The target is a DUF3617 domain-containing protein, or possibly one domain of it, and the binder is a nanobody. The site is built mostly from β-strands, with a stretch of hydrophobic side chains, some polar strand residues and adjoining loops that carry several glutamates.

Target sequence: MMLRNMAVAALVAFPMVALAETPNVTAGEWEFVSKTSVSGEMEIPDQTETERQCISQEELDDAEFGFIEEEEGCELLDQDMNEDGLSYSMVCRAEGGEATIDGEMRFMGERIEGNVDILTQSPMGELSMNTVIEGEYLGECE

Starting nanobody: QVQLVESGGGLVQVGGSLRLSCVVSGSISFYLSIGWYRQAPGKRREMVADIYIGDVTDYAGSVKGRFTISRDNAKKTSYLQMNNVKPEDTGVYYCRLFYSRFYWGQGTQVTVSS

The two are predicted to dock like this:
């Protein structure tokens, strides 16, 4: 007497798990040059800041790489991250006014390009800040 | 590179006064706000006082009338004058600067004793 197996193996389509994408950034020593311009009711000269940073492969492999931590008084509205870049929007509120922050970064292997826009309302009127960030890979960390 | 260095912390008796200083170093000549935050052991860091662009000030309710925040733009320095201090004012006081992002100092300890 032959019993037929009733189990027809149904193809189980597991939803594709979206793995954290490894950013297109080379681990090593980086130089970032940030240039900030301010427009609005006040005349403020452009400002430049240069910073060097060692970015390790461990940091790049971390699922939270590029994650924007919430600052007190601020709310993170949106954040998106993939191998080609990241973007975020944040609003900071206080009795002295409100600031909207929109940031983006593009990962290009041995170059990083970024832009941060800040729009703030103050008793002196509306003020807009734009920061352009240029990153360049310099080699291995020391 | 932007750095914030706090000073002026220490031991102060209840009802006494203390003045904290925060010096901003680096190439920054403009910022959106500078302020003081504190953290008591086991508690979250909380705002104490802030100065926004346009010299608008904001204070935590627990320090209004006792603390005064000020700044000297020529010296790139913010001050926190703490008067009539209370035991609950004990904690690590941090300077915070808002410009293209947030910058924090390393903190200075304030201890109020009876």
């Amino acid at each position: 007497m032959m019993l037929r197996n009733m189990a027809v193996a149904a193809l189980v389509a597991f939803p594709m798990v979206a793995l954290a994408e490894t950013p297109n950034v080379t681990a090593g020593e980086w130089e970032f040059v940030s240039k900030t311009s301010v427009s609005g009711e006040m005349e403020i000269p452009d400002q430049t800041e240069t910073e060097r940073q060692c970015i390790s492969q461990e940091e790049l492999d971390d699922a939270e790489f590029g994650f924007i931590e919430e600052e007190e008084g601020c709310e993170l509205l949106d954040q998106d991250m993939n191998e080609d870049g990241l973007s975020y929007s944040m609003v900071c509120r206080a009795e002295g006014g409100e600031a909207t922050i929109d940031g983006e970064m593009r990962f290009m292997g041995e170059r990083i390009e970024g832009n941060v826009d800040i729009l703030t309302q103050s008793p002196m009127g509306e003020l807009s800040m734009n920061t352009v960030i240029e990153g360049e890979y310099l080699g291995e960390c020391e | 590179q932007v750095q914030l260095v706090e000073s002026g912390g220490g031991l102060v008796q209840v009802g006494g006064s203390l003045r904290l200083s925060c010096v901003v170093s680096g190439s920054i000549s403009f910022y959106l706000s500078i302020g003081w935050y504190r953290q008591a052991p086991g508690k979250r860091r909380e705002m104490v006082a802030d100065i926004y662009i346009g010299d608008v000030t904001d204070y935590a309710g627990s320090v209004k009338g006792r603390f005064t925040i000020s700044r000297d733009n020529a010296k790139k320095t913010s001050y926190l004058q703490m008067n009539n201090v209370k035991p609950e004012d004990t904690g690590v006081y941090y300077c915070r600067l808002f410009y293209s992002r947030f910058y924090w100092g390393q903190g200075t300890q304030v201890t109020v004793s009876s």

Every structure and binding outcome here is a computed prediction, and none comes from an experiment. Residues are numbered sequentially along each chain, without an antibody scheme. Each mutant is made from the running best, initially the starting nanobody, and compared with it.

Ile53→Leu alters a CDR2 residue that only grazes the target's Ser122, Met124 and Leu127. With leucine in place, the binder is predicted to match the running best, so isoleucine stays. Leucine still brushes the first two, and binder Met47 gains a backbone hydrogen bond to target Glu72. So loose a contact apparently accepts either isomer.

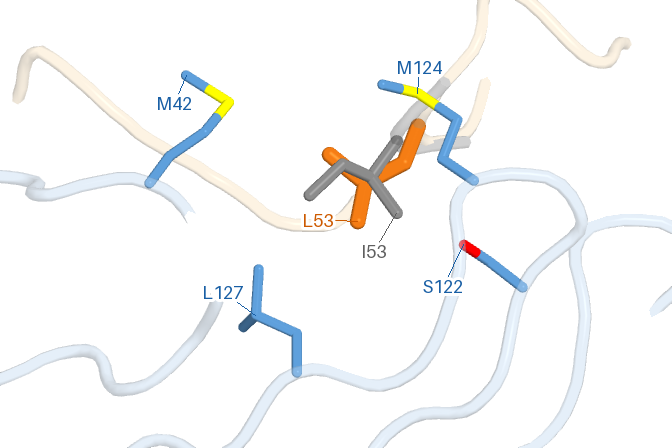
Ile53→Leu beside target Met42, Ser122, Met124 and Leu127, with the old side chain gray, the new one orange and target residues blue. The close-ups each come from a single predicted structure, whose polar contacts are dashed; only those that persist from model to model count as bonds in the text.

Phe102→Lys replaces a CDR3 ring lying against the target's Glu71, Cys74 and Cys92. The computed call: far worse. The mutant has no reliable docked position. Although lysine might pair with a glutamate, it is presumably a poor cover for two nonpolar cysteines.

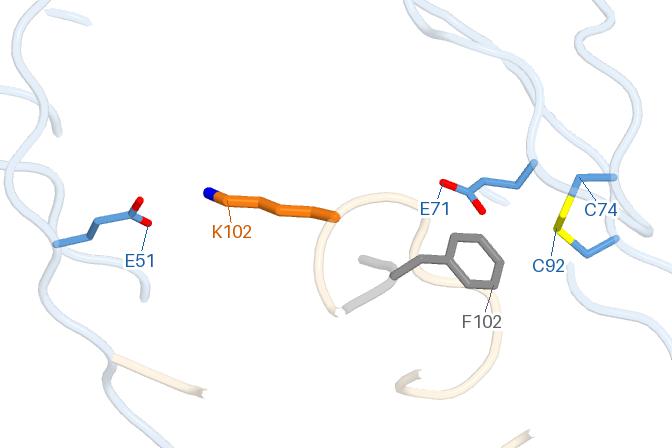
Phe102→Lys, overlaid on the earlier pose, with target Glu51, Glu71, Cys74 and Cys92.

Val56→Tyr enlarges a CDR2 side chain resting on the target's Gly96 and Pro123. If this substitution goes ahead, the running best is expected to remain the better binder. Tyrosine keeps the proline contact but loses the glycine, suggesting that compact valine fits better between these two loops.

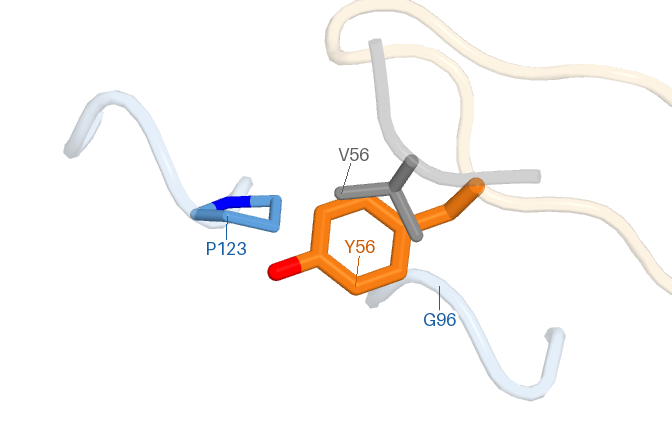
Val56→Tyr with target Gly96 and Pro123.

Ser27→Arg changes a CDR1 residue that hydrogen-bonds to the backbone of target Thr48. The prediction is that it severely impairs binding, and no convincing complex emerges. A short hydroxyl allows a close approach to the strand, which a long arginine probably prevents, even with acidic residues nearby.

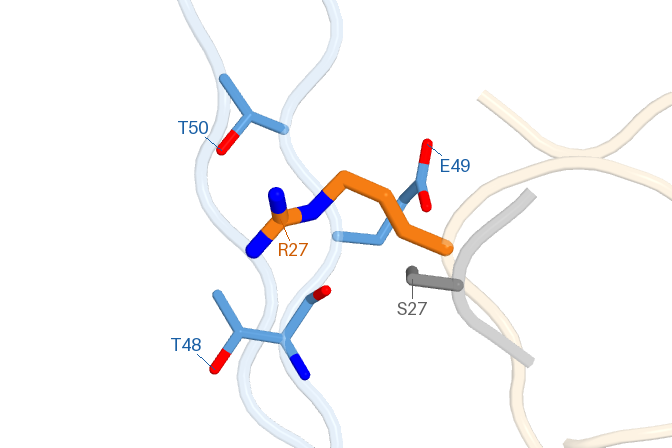
Ser27→Arg, overlaid on the earlier pose, with target Thr48, Glu49 and Thr50.

Ser29→Asp, also in CDR1, replaces a serine that hydrogen-bonds to target Gln47 through both backbone and side chain. With aspartate in place, modelled binding is about level with the running best, and serine is retained. Only the backbone bond survives, so the side-chain bond looks dispensable.

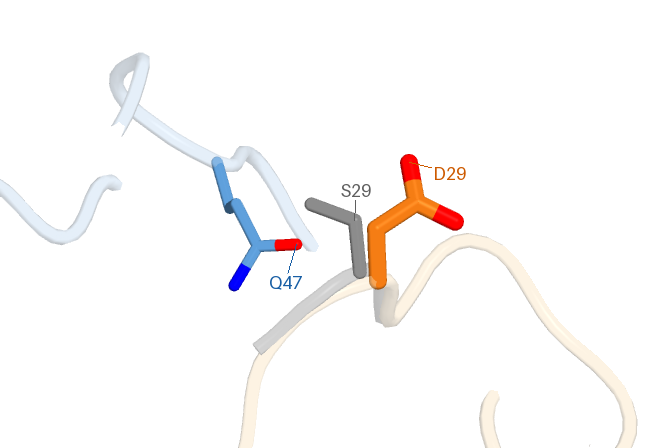
Ser29→Asp with target Gln47.

Leu32→Ile moves the branch point of a CDR1 side chain touching target Met129. The predicted call: worse. Isoleucine keeps that contact and adds target Ile118, but binder Ser27 loses its bond to the backbone of target Thr48. Branching next to the main chain may shift the loop at a cost the extra packing cannot repay.

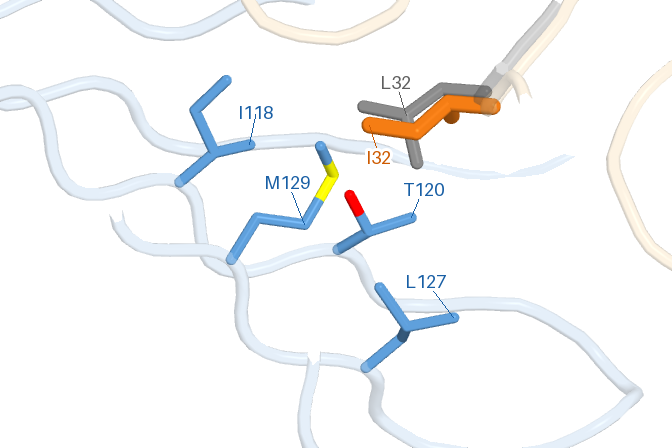
Leu32→Ile with target Ile118, Thr120, Leu127 and Met129.

Phe102→His puts a smaller, more polar ring where phenylalanine meets the target's Glu71, Cys74 and Cys92. If it goes ahead, the running best is predicted to be much the better binder. The mutant cannot be placed with confidence. A flat ring alone seems insufficient, and phenylalanine's size or hydrophobicity probably matters too.

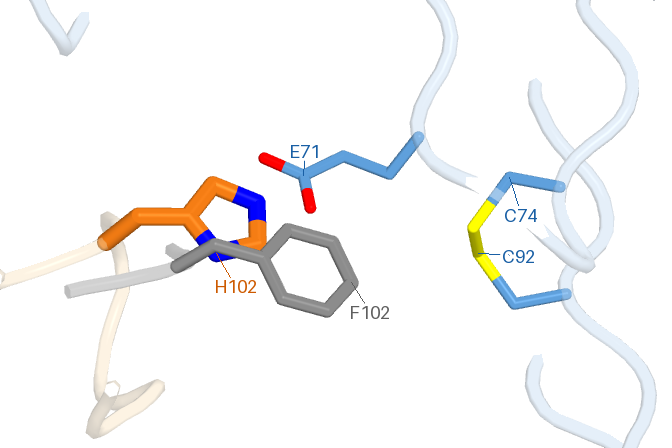
Phe102→His with target Glu71, Cys74 and Cys92.

Phe30→Trp expands the CDR1 ring nestled among the target's Val38, Met42, Ile44 and Leu127, at a position whose backbone bonds to target Gln47. By the prediction, it probably impairs binding. Tryptophan trades target Met42 and Leu127 for packing against Thr36, Gln47 and Met129, and adds a hydrogen bond to the backbone of target Pro45. Meanwhile binder Tyr99 loses its bond to target Gln47 and its contact with Met129, so the larger ring may be crowding out a neighbour.

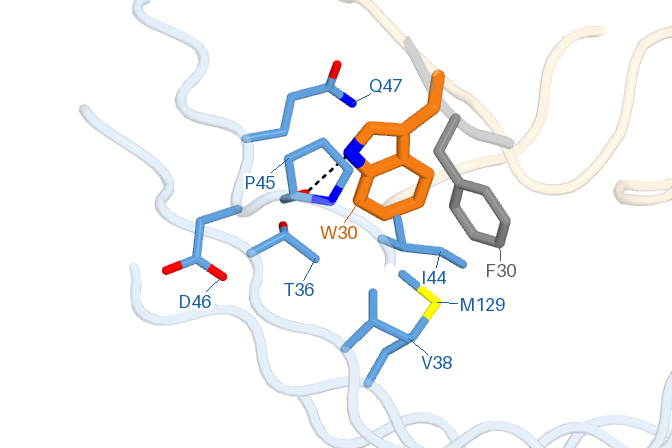
Phe30→Trp with target Thr36, Val38, Ile44, Pro45, Gln47 and Met129.

Arg96→Tyr replaces the CDR3 arginine that hydrogen-bonds to the backbone of target Glu72. With tyrosine in place, the binder is expected to fall far short of the running best, and its placement is uncertain. Tyrosine likely cannot reproduce arginine's flexible reach, and it brings no positive charge to this acidic loop.

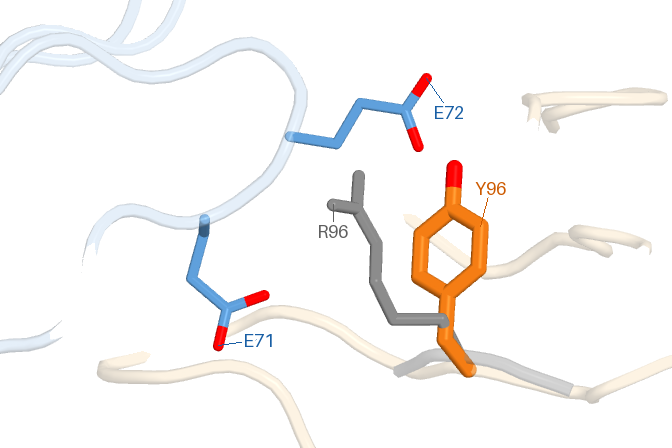
Arg96→Tyr, overlaid on the earlier pose, with target Glu71 and Glu72.

Tyr99→Phe, Arg101→Lys and Phe102→Tyr arrive together in CDR3. Tyr99 contacts target Thr36, Gln47 and Met129 and hydrogen-bonds to the glutamine; Arg101 skims target Glu51; Phe102 covers target Glu71 and the two cysteines. The computed call: far worse, with no dependable complex to inspect. Removing a bonding hydroxyl or adding one against a nonpolar patch could each hurt, but the three effects cannot be separated.

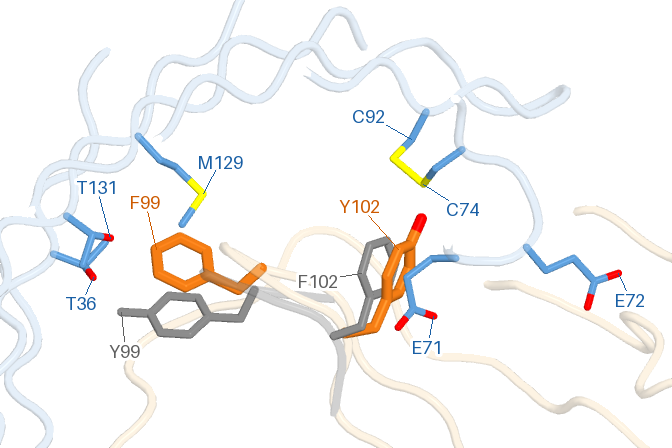
Tyr99→Phe and Phe102→Tyr, overlaid on the earlier pose, with target Thr36, Glu71, Cys74, Cys92 and Met129.

Phe30→Val shortens the CDR1 side chain that reaches the target's Val38, Met42, Ile44 and Leu127. If it goes ahead, the running best is predicted to stay ahead by a wide margin. The mutant finds no trustworthy seat on the target. Valine is hydrophobic but probably too short to fill this patch, and since tryptophan also falls short, the space seems sized for phenylalanine.

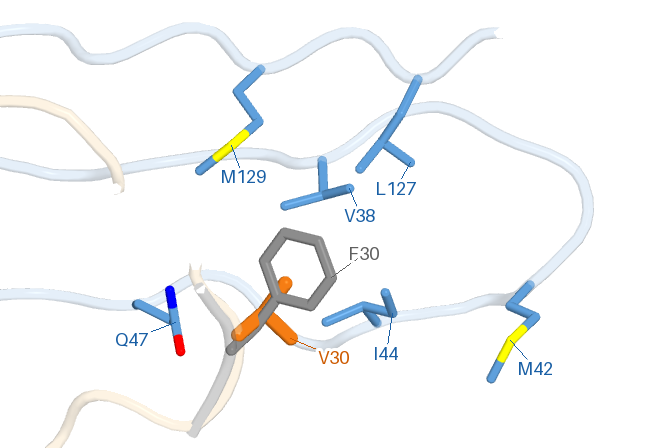
Phe30→Val with target Val38, Met42, Ile44, Gln47, Leu127 and Met129.

Ser29→Ile, Phe98→Tyr and Tyr99→Phe alter two hydrogen-bond partners of target Gln47, along with Phe98, the CDR3 ring seated on target Ala99, Ile101 and Ile118. Together they are predicted to impair binding greatly, and no clear binding mode appears. A hydroxyl on that aliphatic surface and the loss of Tyr99's bond to the glutamine are plausible causes, though neither is isolated.

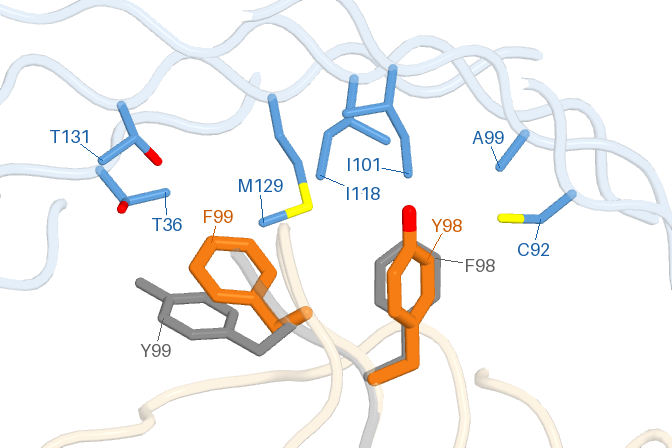
Phe98→Tyr and Tyr99→Phe, overlaid on the earlier pose, with target Thr36, Ala99, Ile101, Ile118 and Met129.

Ser27→Asn, Leu32→Ile and Phe98→Ala change the serine bonded to target Thr48, the leucine against target Met129 and the ring on target Ala99, Ile101 and Ile118. With all three in place, the binder is computed to underperform the running best badly, and its orientation on the target is in doubt. Alanine would leave much of that hydrophobic surface uncovered, but it cannot take all the blame, since Leu32→Ile is unfavorable alone and asparagine's effect is unknown.

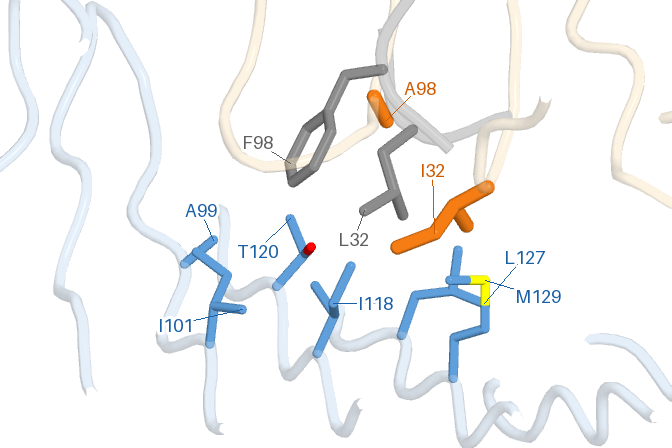
Leu32→Ile and Phe98→Ala with target Ala99, Ile101, Ile118 and Met129.

Tyr52→His, Ile53→Leu and Asp58→Glu all fall in CDR2. Tyr52 lies on target Ala94 and Gly96, Ile53 lightly meets target Ser122, Met124 and Leu127, and Asp58 sits against target Glu95 despite their shared charge. The predicted call: better, and all three pass into the running best.

Histidine keeps only the glycine contact, leucine settles onto target Ser122, and glutamate hydrogen-bonds to the backbone of target Glu95, though the like charges remain close. In the binder's framework, Met47 gains a backbone bond to target Glu72 and Trp104 packs against target Glu71. Glutamate's extra methylene may supply the reach for its new bond. Ile53→Leu is neutral alone, which points toward the other two substitutions or the combination.

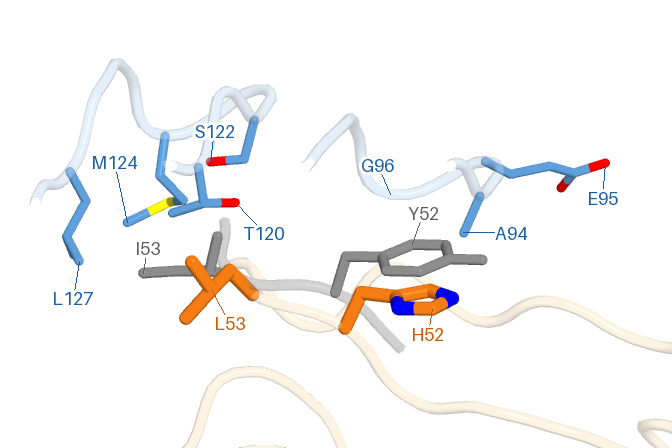
Tyr52→His and Ile53→Leu with target Ala94, Glu95, Gly96, Ser122, Met124 and Leu127.

Phe102→Asp puts a short acid in place of the ring over target Glu71, Cys74 and Cys92. If it goes ahead, the running best is expected to bind far better than the mutant, which yields no credible complex. Aspartate probably gives up the nonpolar cover, as lysine and histidine seem to, and may also repel the glutamate.

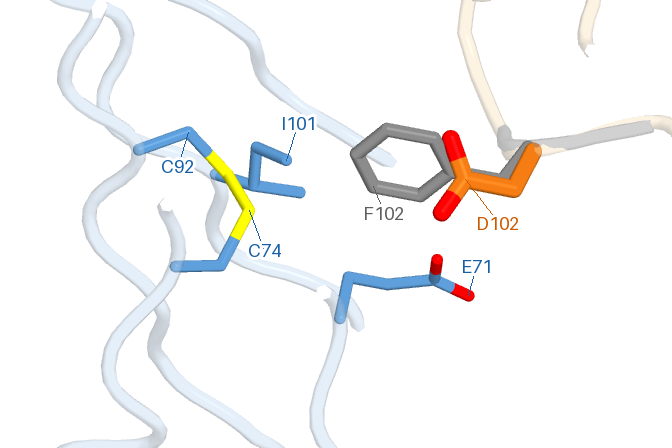
Phe102→Asp, overlaid on the earlier pose, with target Glu71, Cys74, Cys92 and Ile101.

Gly26→Ser adds a side chain at a CDR1 position with no lasting contact to the target. As modelled, it probably improves binding, and it is carried forward. Serine hydrogen-bonds to target Glu49, as does the backbone of binder Gln1. Binder Ile28 now leans on target Gln47, and binder Phe30 regains its contact with target Val38. A small hydroxyl suits an exposed carboxylate, and replacing flexible glycine may also steady the loop along the strand.

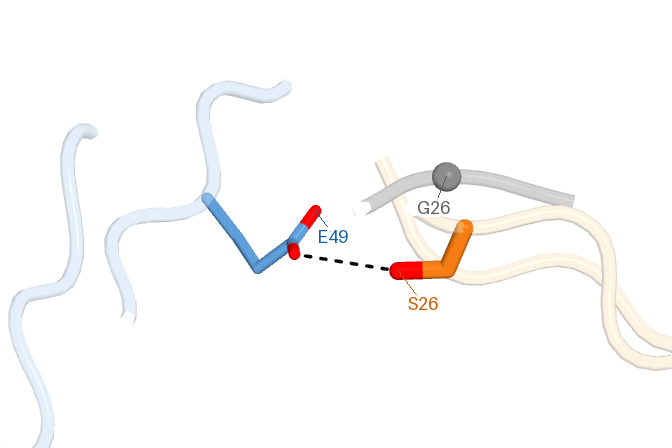
Gly26→Ser with target Glu49.

Ser29→Tyr puts a large ring in place of the serine that makes two hydrogen bonds to target Gln47. With tyrosine in place, the binder is predicted to trail far behind the running best. The backbone bond persists while the side-chain bond goes; binder Leu53 picks up target Thr120, and binder Trp104 stops packing against target Glu71. These modest shifts do not explain so large a drop. Aspartate gives up the same bond without penalty, so bulk is the likelier problem.

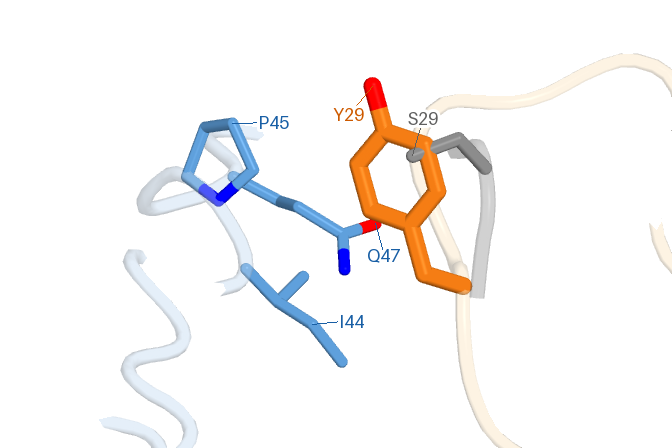
Ser29→Tyr with target Ile44, Pro45 and Gln47.

Ser100→Tyr makes the same exchange in CDR3, where serine touches target Thr131. The computed call: better, and the mutant becomes the running best. Tyrosine keeps the threonine and extends to target Ser34. Binder Ile28 gains a backbone bond to target Glu49, while binder Tyr99 loses its packing against target Gln47. There appears to be room here for a ring to lie across the strands, where small polar side chains suit tyrosine's mixed character.

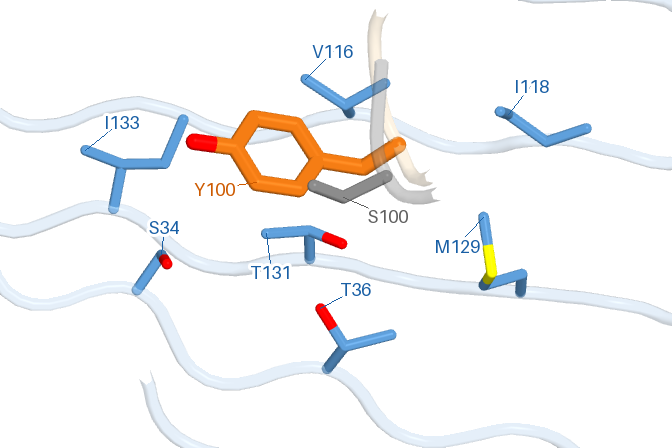
Ser100→Tyr with target Ser34, Thr36, Val116, Ile118, Met129, Thr131 and Ile133.

The best design overall carries Gly26→Ser, Tyr52→His, Ile53→Leu, Asp58→Glu and Ser100→Tyr. It is predicted to bind far better than the starting nanobody, and its interface is modelled with confidence.

Final nanobody: QVQLVESGGGLVQVGGSLRLSCVVSSSISFYLSIGWYRQAPGKRREMVADIHLGDVTEYAGSVKGRFTISRDNAKKTSYLQMNNVKPEDTGVYYCRLFYYRFYWGQGTQVTVSS

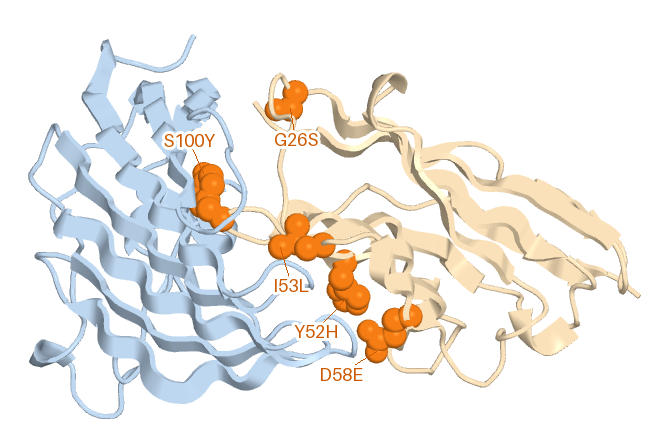
The whole final complex, with the target pale blue, the binder pale orange and the side chains that differ from the start as orange spheres.

The predictions favor a binder that sets three phenylalanines on the target's hydrophobic surface: Phe30 on Val38, Ile44, Leu127 and Met129, Phe98 on Ala99, Ile101 and Ile118, and Phe102 on Cys74 and Cys92. Single substitutions support the first and last, while the case for Phe98 rests on its contacts and on combined mutants. Beside them, binder Leu32 covers target Ile118 and Met129, binder Tyr99 hydrogen-bonds to target Thr36 and Gln47, and binder Tyr100 spans target Ser34 and Thr131.

Around this core, they favor small polar side chains at binder positions 26, 27 and 29, along the target strand from Gln47 to Glu49. Binder Arg96 suits the acidic loop, forming a salt bridge with target Glu71 and a hydrogen bond to the backbone of Glu72 in the final model. In CDR2 the preference is for compact Val56, with His52, Leu53 and Glu58 taken as a set. The predictions argue against charged or polar replacements for binder Phe102, resizing Phe30, moving the branch of Leu32, trading Arg96 for tyrosine, and adding much bulk at binder positions 27, 29 or 56.